Researcher: The binder covers a patch of elongation factor 1-beta from Candidatus Thermoplasmatota, where largely hydrophobic strands meet an acidic loop.

The target is: MWICGTIGDIMGEVGITIKIMPEDMEIDLEELKKKIEEVVPERIKIMKTEVTPVAFGLKALLFDMIMQDESPDELIEKISDVEGVGRAEIEKVGRLL

The starting minibinder is: SMIERILRILQIQIRIVRRMIRFVRELRAREGSPIYDRIIRILKRIKKRLNRPFFYHFDLLMQ

Modeller: Two binder helices face that patch. All structures and binding outcomes here are computed rather than measured.

Researcher: M62A shortens a helix 2 methionine resting on target A55. Rate it positive, negative or null for affinity.

Modeller: Strongly negative, in the prediction. No reliable pose emerges, suggesting that the starting design depends on this side chain.

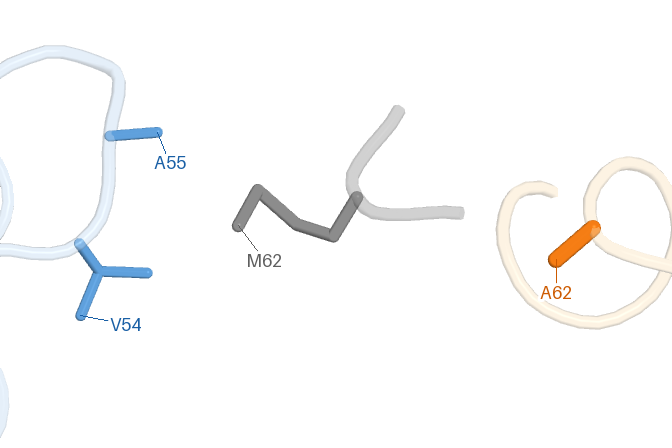
M62A overlaid on the earlier pose, with the old side chain gray, the new orange, and target V54 and A55 blue. These views use one predicted model apiece and draw its polar contacts as dashes; the discussion ignores those that don't recur across predictions.

Researcher: Is M62V, at that same contact with target A55, likely to hurt?

Modeller: Yes, predicted binding suffers badly, with no dependable placement. Valine is hydrophobic but may lack methionine's reach.

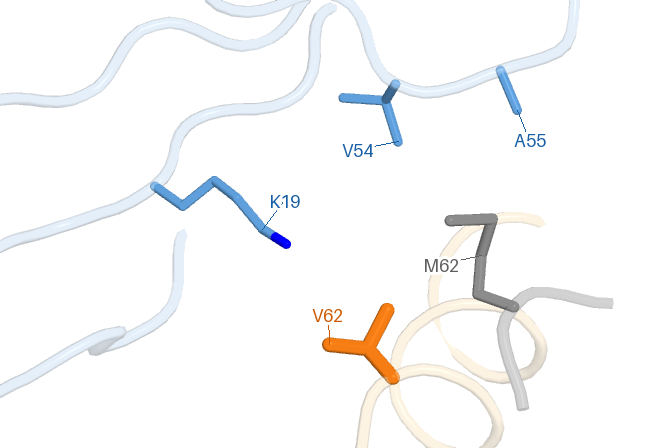
M62V overlaid near target K19, V54 and A55.

Researcher: Binder Q11 grazes target M25, F56 and L58, while R19 and D59 pair with target E26 and R87. Say whether Q11M, R19Y and D59S together raise binding.

Modeller: They don't; they sharply lower predicted binding and leave the pose uncertain. Removing two salt bridges could be responsible.

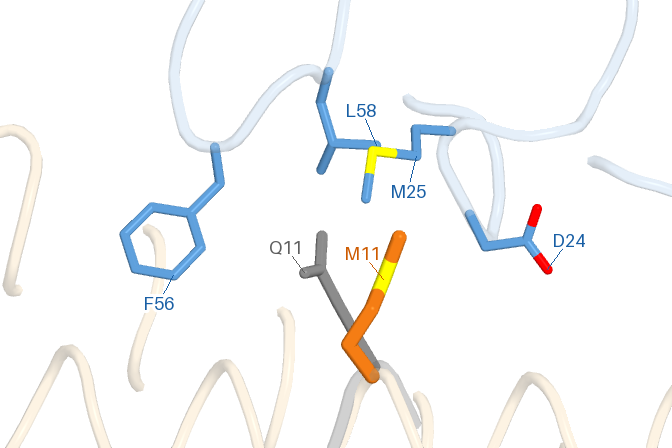
Q11M overlaid near target M25, F56 and L58.

Researcher: Binder L7 and L61 touch target F56, and binder F55 lies against target M21, G86 and R87. Do L7F, F55Y and L61R favour binding or disfavour it?

Modeller: They heavily disfavour it in the model, which finds no convincing pose. Added bulk and charge may disturb these hydrophobic contacts.

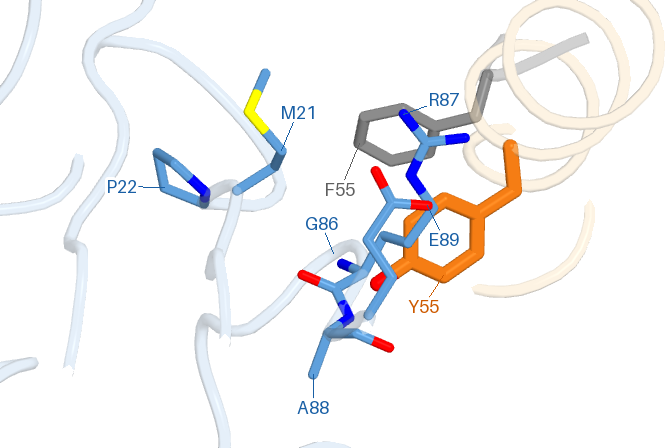
F55Y overlaid near target M21, G86 and R87.

Researcher: Rate F55Y, at that same site, combined with K47H, which replaces a lysine salt-bridged to target E23.

Modeller: Very negative, the prediction says, with no trustworthy pose. Mostly neutral histidine probably pairs poorly with glutamate, though either swap could be responsible.

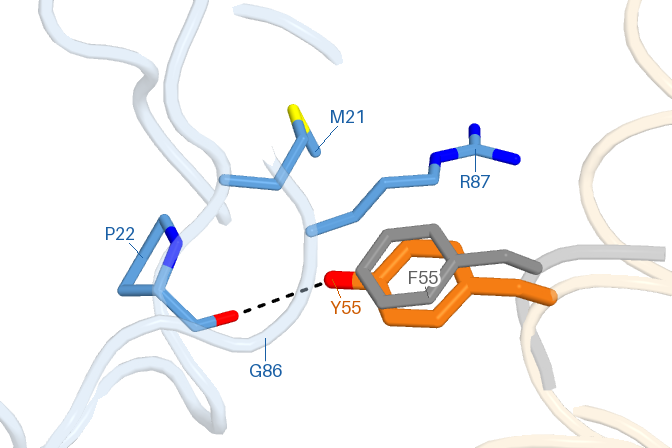
F55Y beside target M21, P22, G86 and R87.

Researcher: In helix 1, I14 brushes target E23 and R25 pairs with target E83. Are I14Y and R25H likely to hurt?

Modeller: Yes, a large loss is predicted, and placement becomes unreliable. Tyrosine may crowd the loop, or histidine may forfeit the salt bridge.

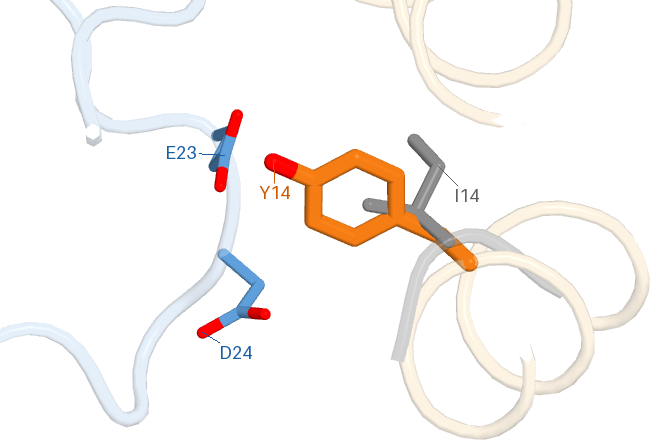
I14Y overlaid near target E23 and D24.

Researcher: Binder E4 leans on target F56. Say whether E4S raises binding.

Modeller: It doesn't; computed binding drops steeply, without a clear pose. Serine may be too short to cover the ring as glutamate's carbon stem does.

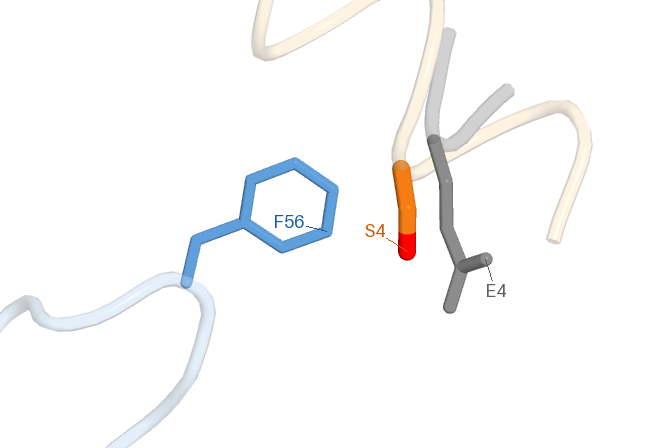
E4S overlaid near target F56.

Researcher: R19D and K47A replace the partners of target E26 and E23. Do they favour binding or disfavour it?

Modeller: They are predicted to disfavour it greatly, and no pose is secure. Removing two positive charges and adding a negative one probably suits this acidic loop poorly.

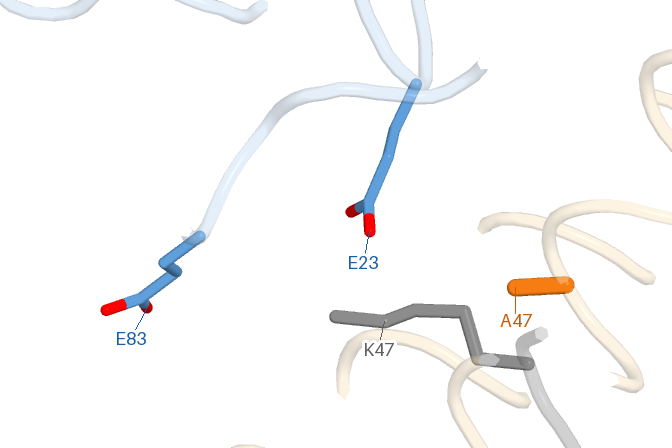
K47A with target E23 and E83.

Researcher: Rate F55D, which replaces the ring lying on target M21, G86 and R87.

Modeller: Strongly negative for expected affinity, with the pose unresolved. Aspartate might seem a match for arginine, but this site appears to want a nonpolar face.

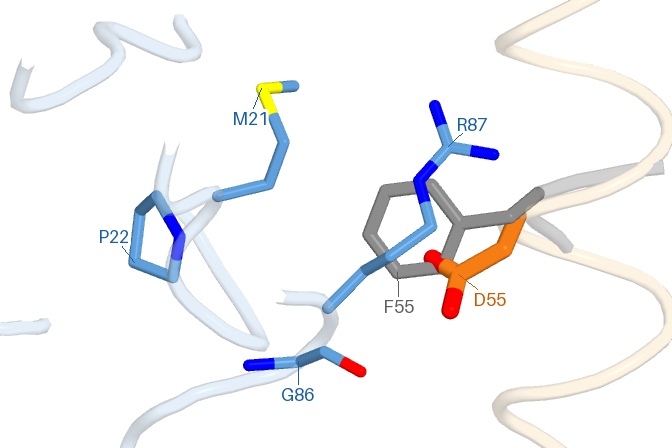
F55D overlaid near target M21, G86 and R87.

Researcher: In helix 2, K48 pairs with target D81, and N51 skims target E23, V85 and G86. Are K48R and N51L likely to hurt?

Modeller: No, they are predicted to help greatly, and both enter the working design. R48 holds no steady contact, but L51 settles against target E23 and G86. Binder F54 also gains target F56, and binder M62 gains target V54. Better nonpolar packing plausibly outweighs the lost salt bridge, though neither swap is tested alone.

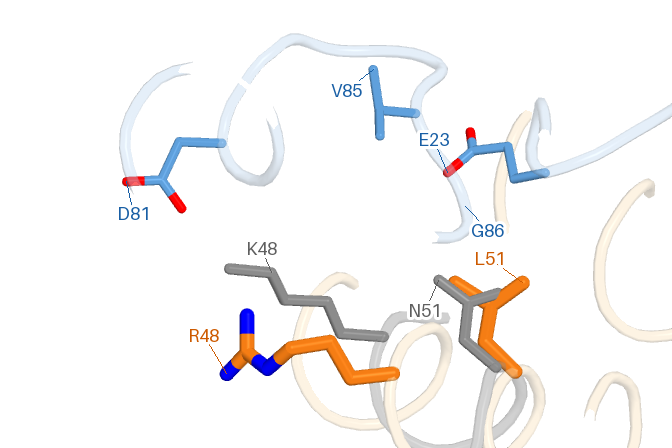
N51L and K48R with target E23, D81, V85 and G86.

Researcher: Say whether R25Q with F55Y raises binding. The arginine pairs with target E83, and the ring covers target M21, G86 and R87.

Modeller: It doesn't; predicted binding falls far below the working design. Y55 keeps those contacts and hydrogen-bonds to the backbone of target P22, but the salt bridge goes, as do the contacts binder F54 and M62 just gained. Accommodating the hydroxyl may shift the helix, although the two swaps' effects aren't separated.

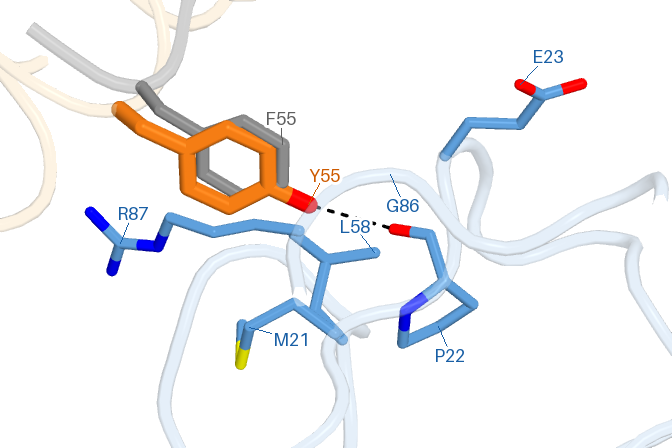
F55Y with target M21, P22, G86 and R87.

Researcher: Binder I21 has no lasting target contact. Does I21L favour binding or disfavour it?

Modeller: Neither, it seems from the prediction. Leucine stays clear of the target too, and the swap isn't kept.

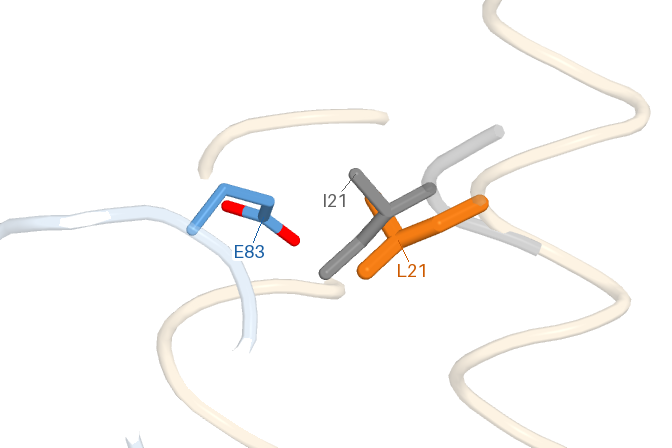
I21L with target E83.

Researcher: Binder R8 grazes target F56, and L61 presses against that ring. Rate R8I with L61I.

Modeller: Negative, by the prediction. I61 still meets the ring, but I8 doesn't. Binder R15 loses a salt bridge to target D24, while binder F54 and F58 lose target F56 and L58 respectively. The beta-branched side chains may alter how the helices sit.

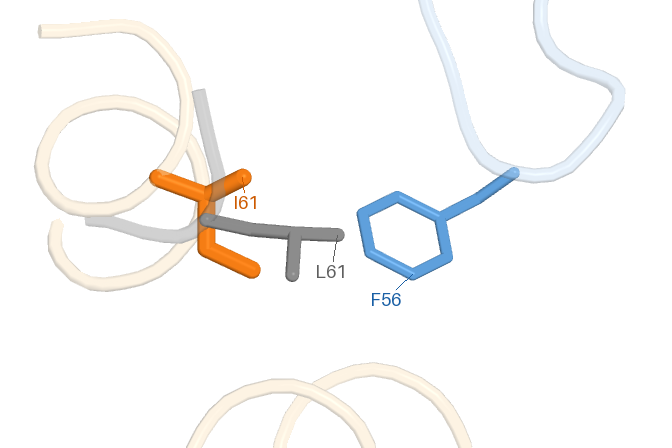
L61I beside target F56.

Researcher: Binder F58 spans target M21, V54, A55, F56 and L58. Is F58I likely to hurt?

Modeller: No, it is expected to help, and it joins the working design. I58 reaches only target F56 and L58, and binder L61 gains target A55. Binder L51, F54 and M62 lose their packing with target G86, L58 and A55 respectively. These contacts don't explain the improvement.

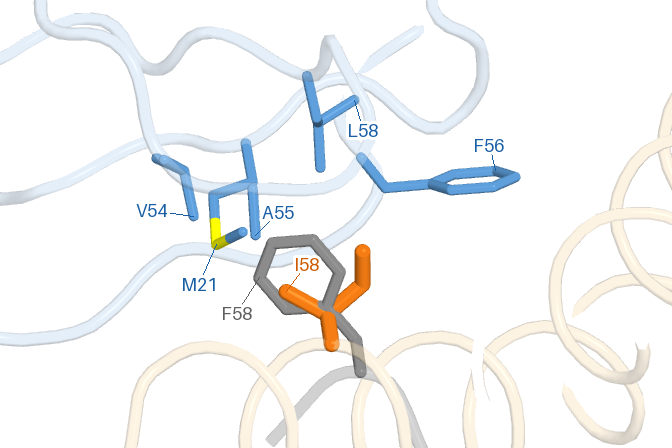
F58I among target M21, V54, A55, F56 and L58.

Researcher: Binder Q11 lightly touches target M25 and F56, and R25 still pairs with target E83. Say whether Q11L with R25Q raises binding.

Modeller: It doesn't; modelled binding is flat, so neither is kept. L11 rests on target M25, but the salt bridge disappears and binder R18 loses packing with target E23 and I27. Gains and losses may cancel.

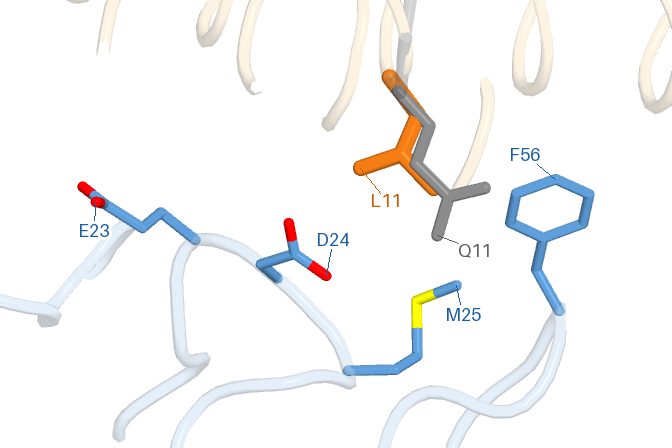
Q11L near target M25 and F56.

Researcher: Binder I12 and P53 make no steady target contact, while M62 now sits on target V54. Do I12N, P53I and M62A favour binding or disfavour it?

Modeller: They favour it in the prediction, and all three are carried forward. N12 and I53 stay off the target, A62 just brushes target V54 and A55, and binder R18 loses packing with target D24 and I27, so contacts don't explain the gain. Removing proline may steady helix 2, and this altered background may no longer need the methionine, but no single swap can be credited.

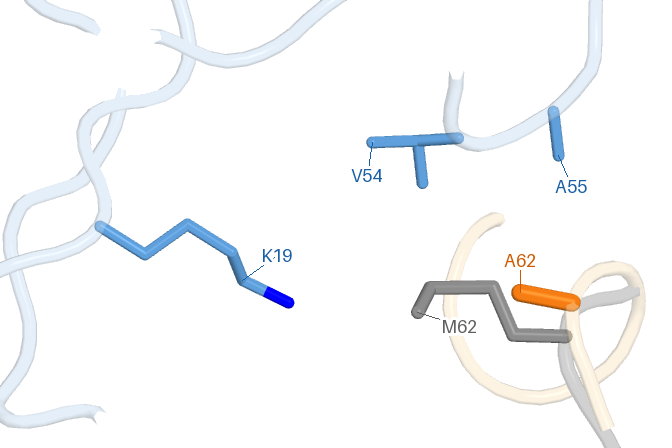
M62A with target K19, V54 and A55.

Researcher: Binder L7 lies on target F56, and R30 has no consistent partner. Rate L7I with R30K.

Modeller: Negative for predicted affinity. I7 keeps its contact, but binder K47, F54 and L61 lose packing with target E23, F56 and A55 respectively. Isoleucine's different shape may nudge the interface, though R30K could contribute.

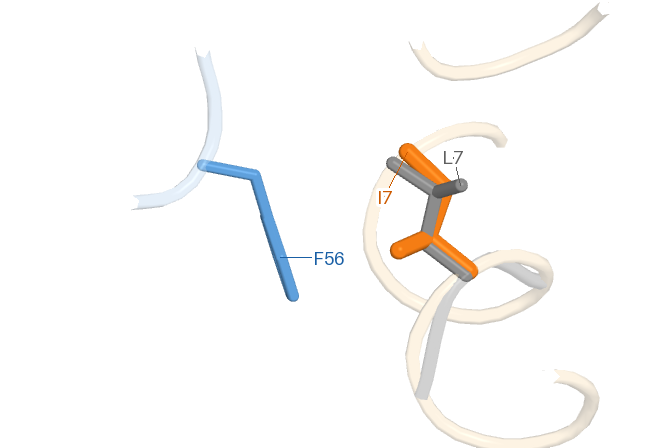
L7I beside target F56.

Researcher: Binder K47 pairs with target E23, while binder F54 and I58 both cover target F56 and L58. Are K47R, F54V and I58G likely to hurt?

Modeller: Yes, severely, according to the model, which gives no credible pose. Shrinking both hydrophobic side chains probably uncovers the patch, and glycine may loosen the helix.

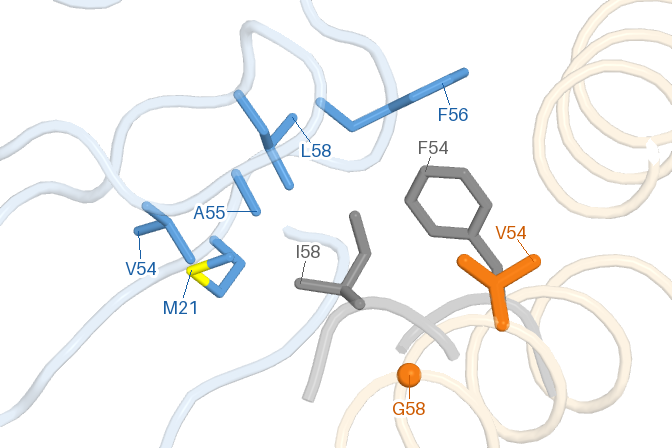
I58G and F54V overlaid near target M21, F56 and L58.

Researcher: Which design is best overall?

Modeller: The one carrying I12N, K48R, N51L, P53I, F58I and M62A. It has a confidently modelled interface and is predicted to bind far better than the start.

Its sequence is: SMIERILRILQNQIRIVRRMIRFVRELRAREGSPIYDRIIRILKRIKRRLLRIFFYHIDLLAQ

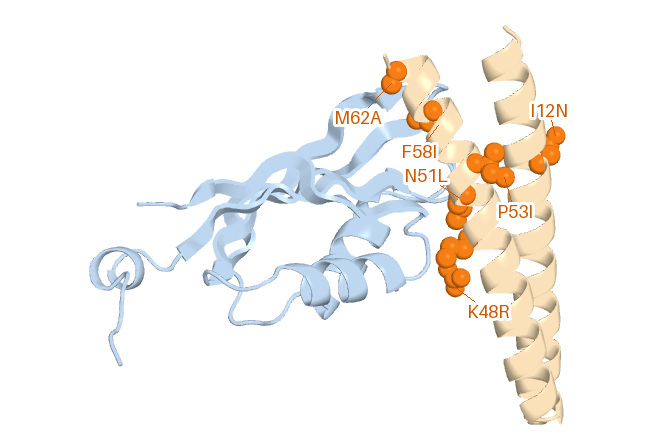
The final complex, with the target pale blue, the binder pale orange, and side chains that differ from the start as orange spheres.

Researcher: What does this target want from a binder?

Modeller: The predictions favour a hydrophobic centre with a charged rim. Target F56 is surrounded by binder L7, F54, I58 and L61, plus the long side chains of E4 and R8. At binder position 58, isoleucine does better than phenylalanine. Binder F55 covers target M21, G86 and R87, with L51 adding nonpolar packing alongside. Around the rim, positive R15, R18 and K47 meet the target's acidic E23, D24 and E26, while binder R25 and D59 pair with target E83 and R87.

The predictions argue against serine at binder position 4 and aspartate at 55. From combined swaps only, they also discourage tyrosine at 55, replacing L7 or L61, shrinking positions 54 and 58 together, and stripping positive charge from opposite the acidic loop. Position 62 depends on context: shortening it is costly at the start, and the predictions accept alanine there only alongside other changes.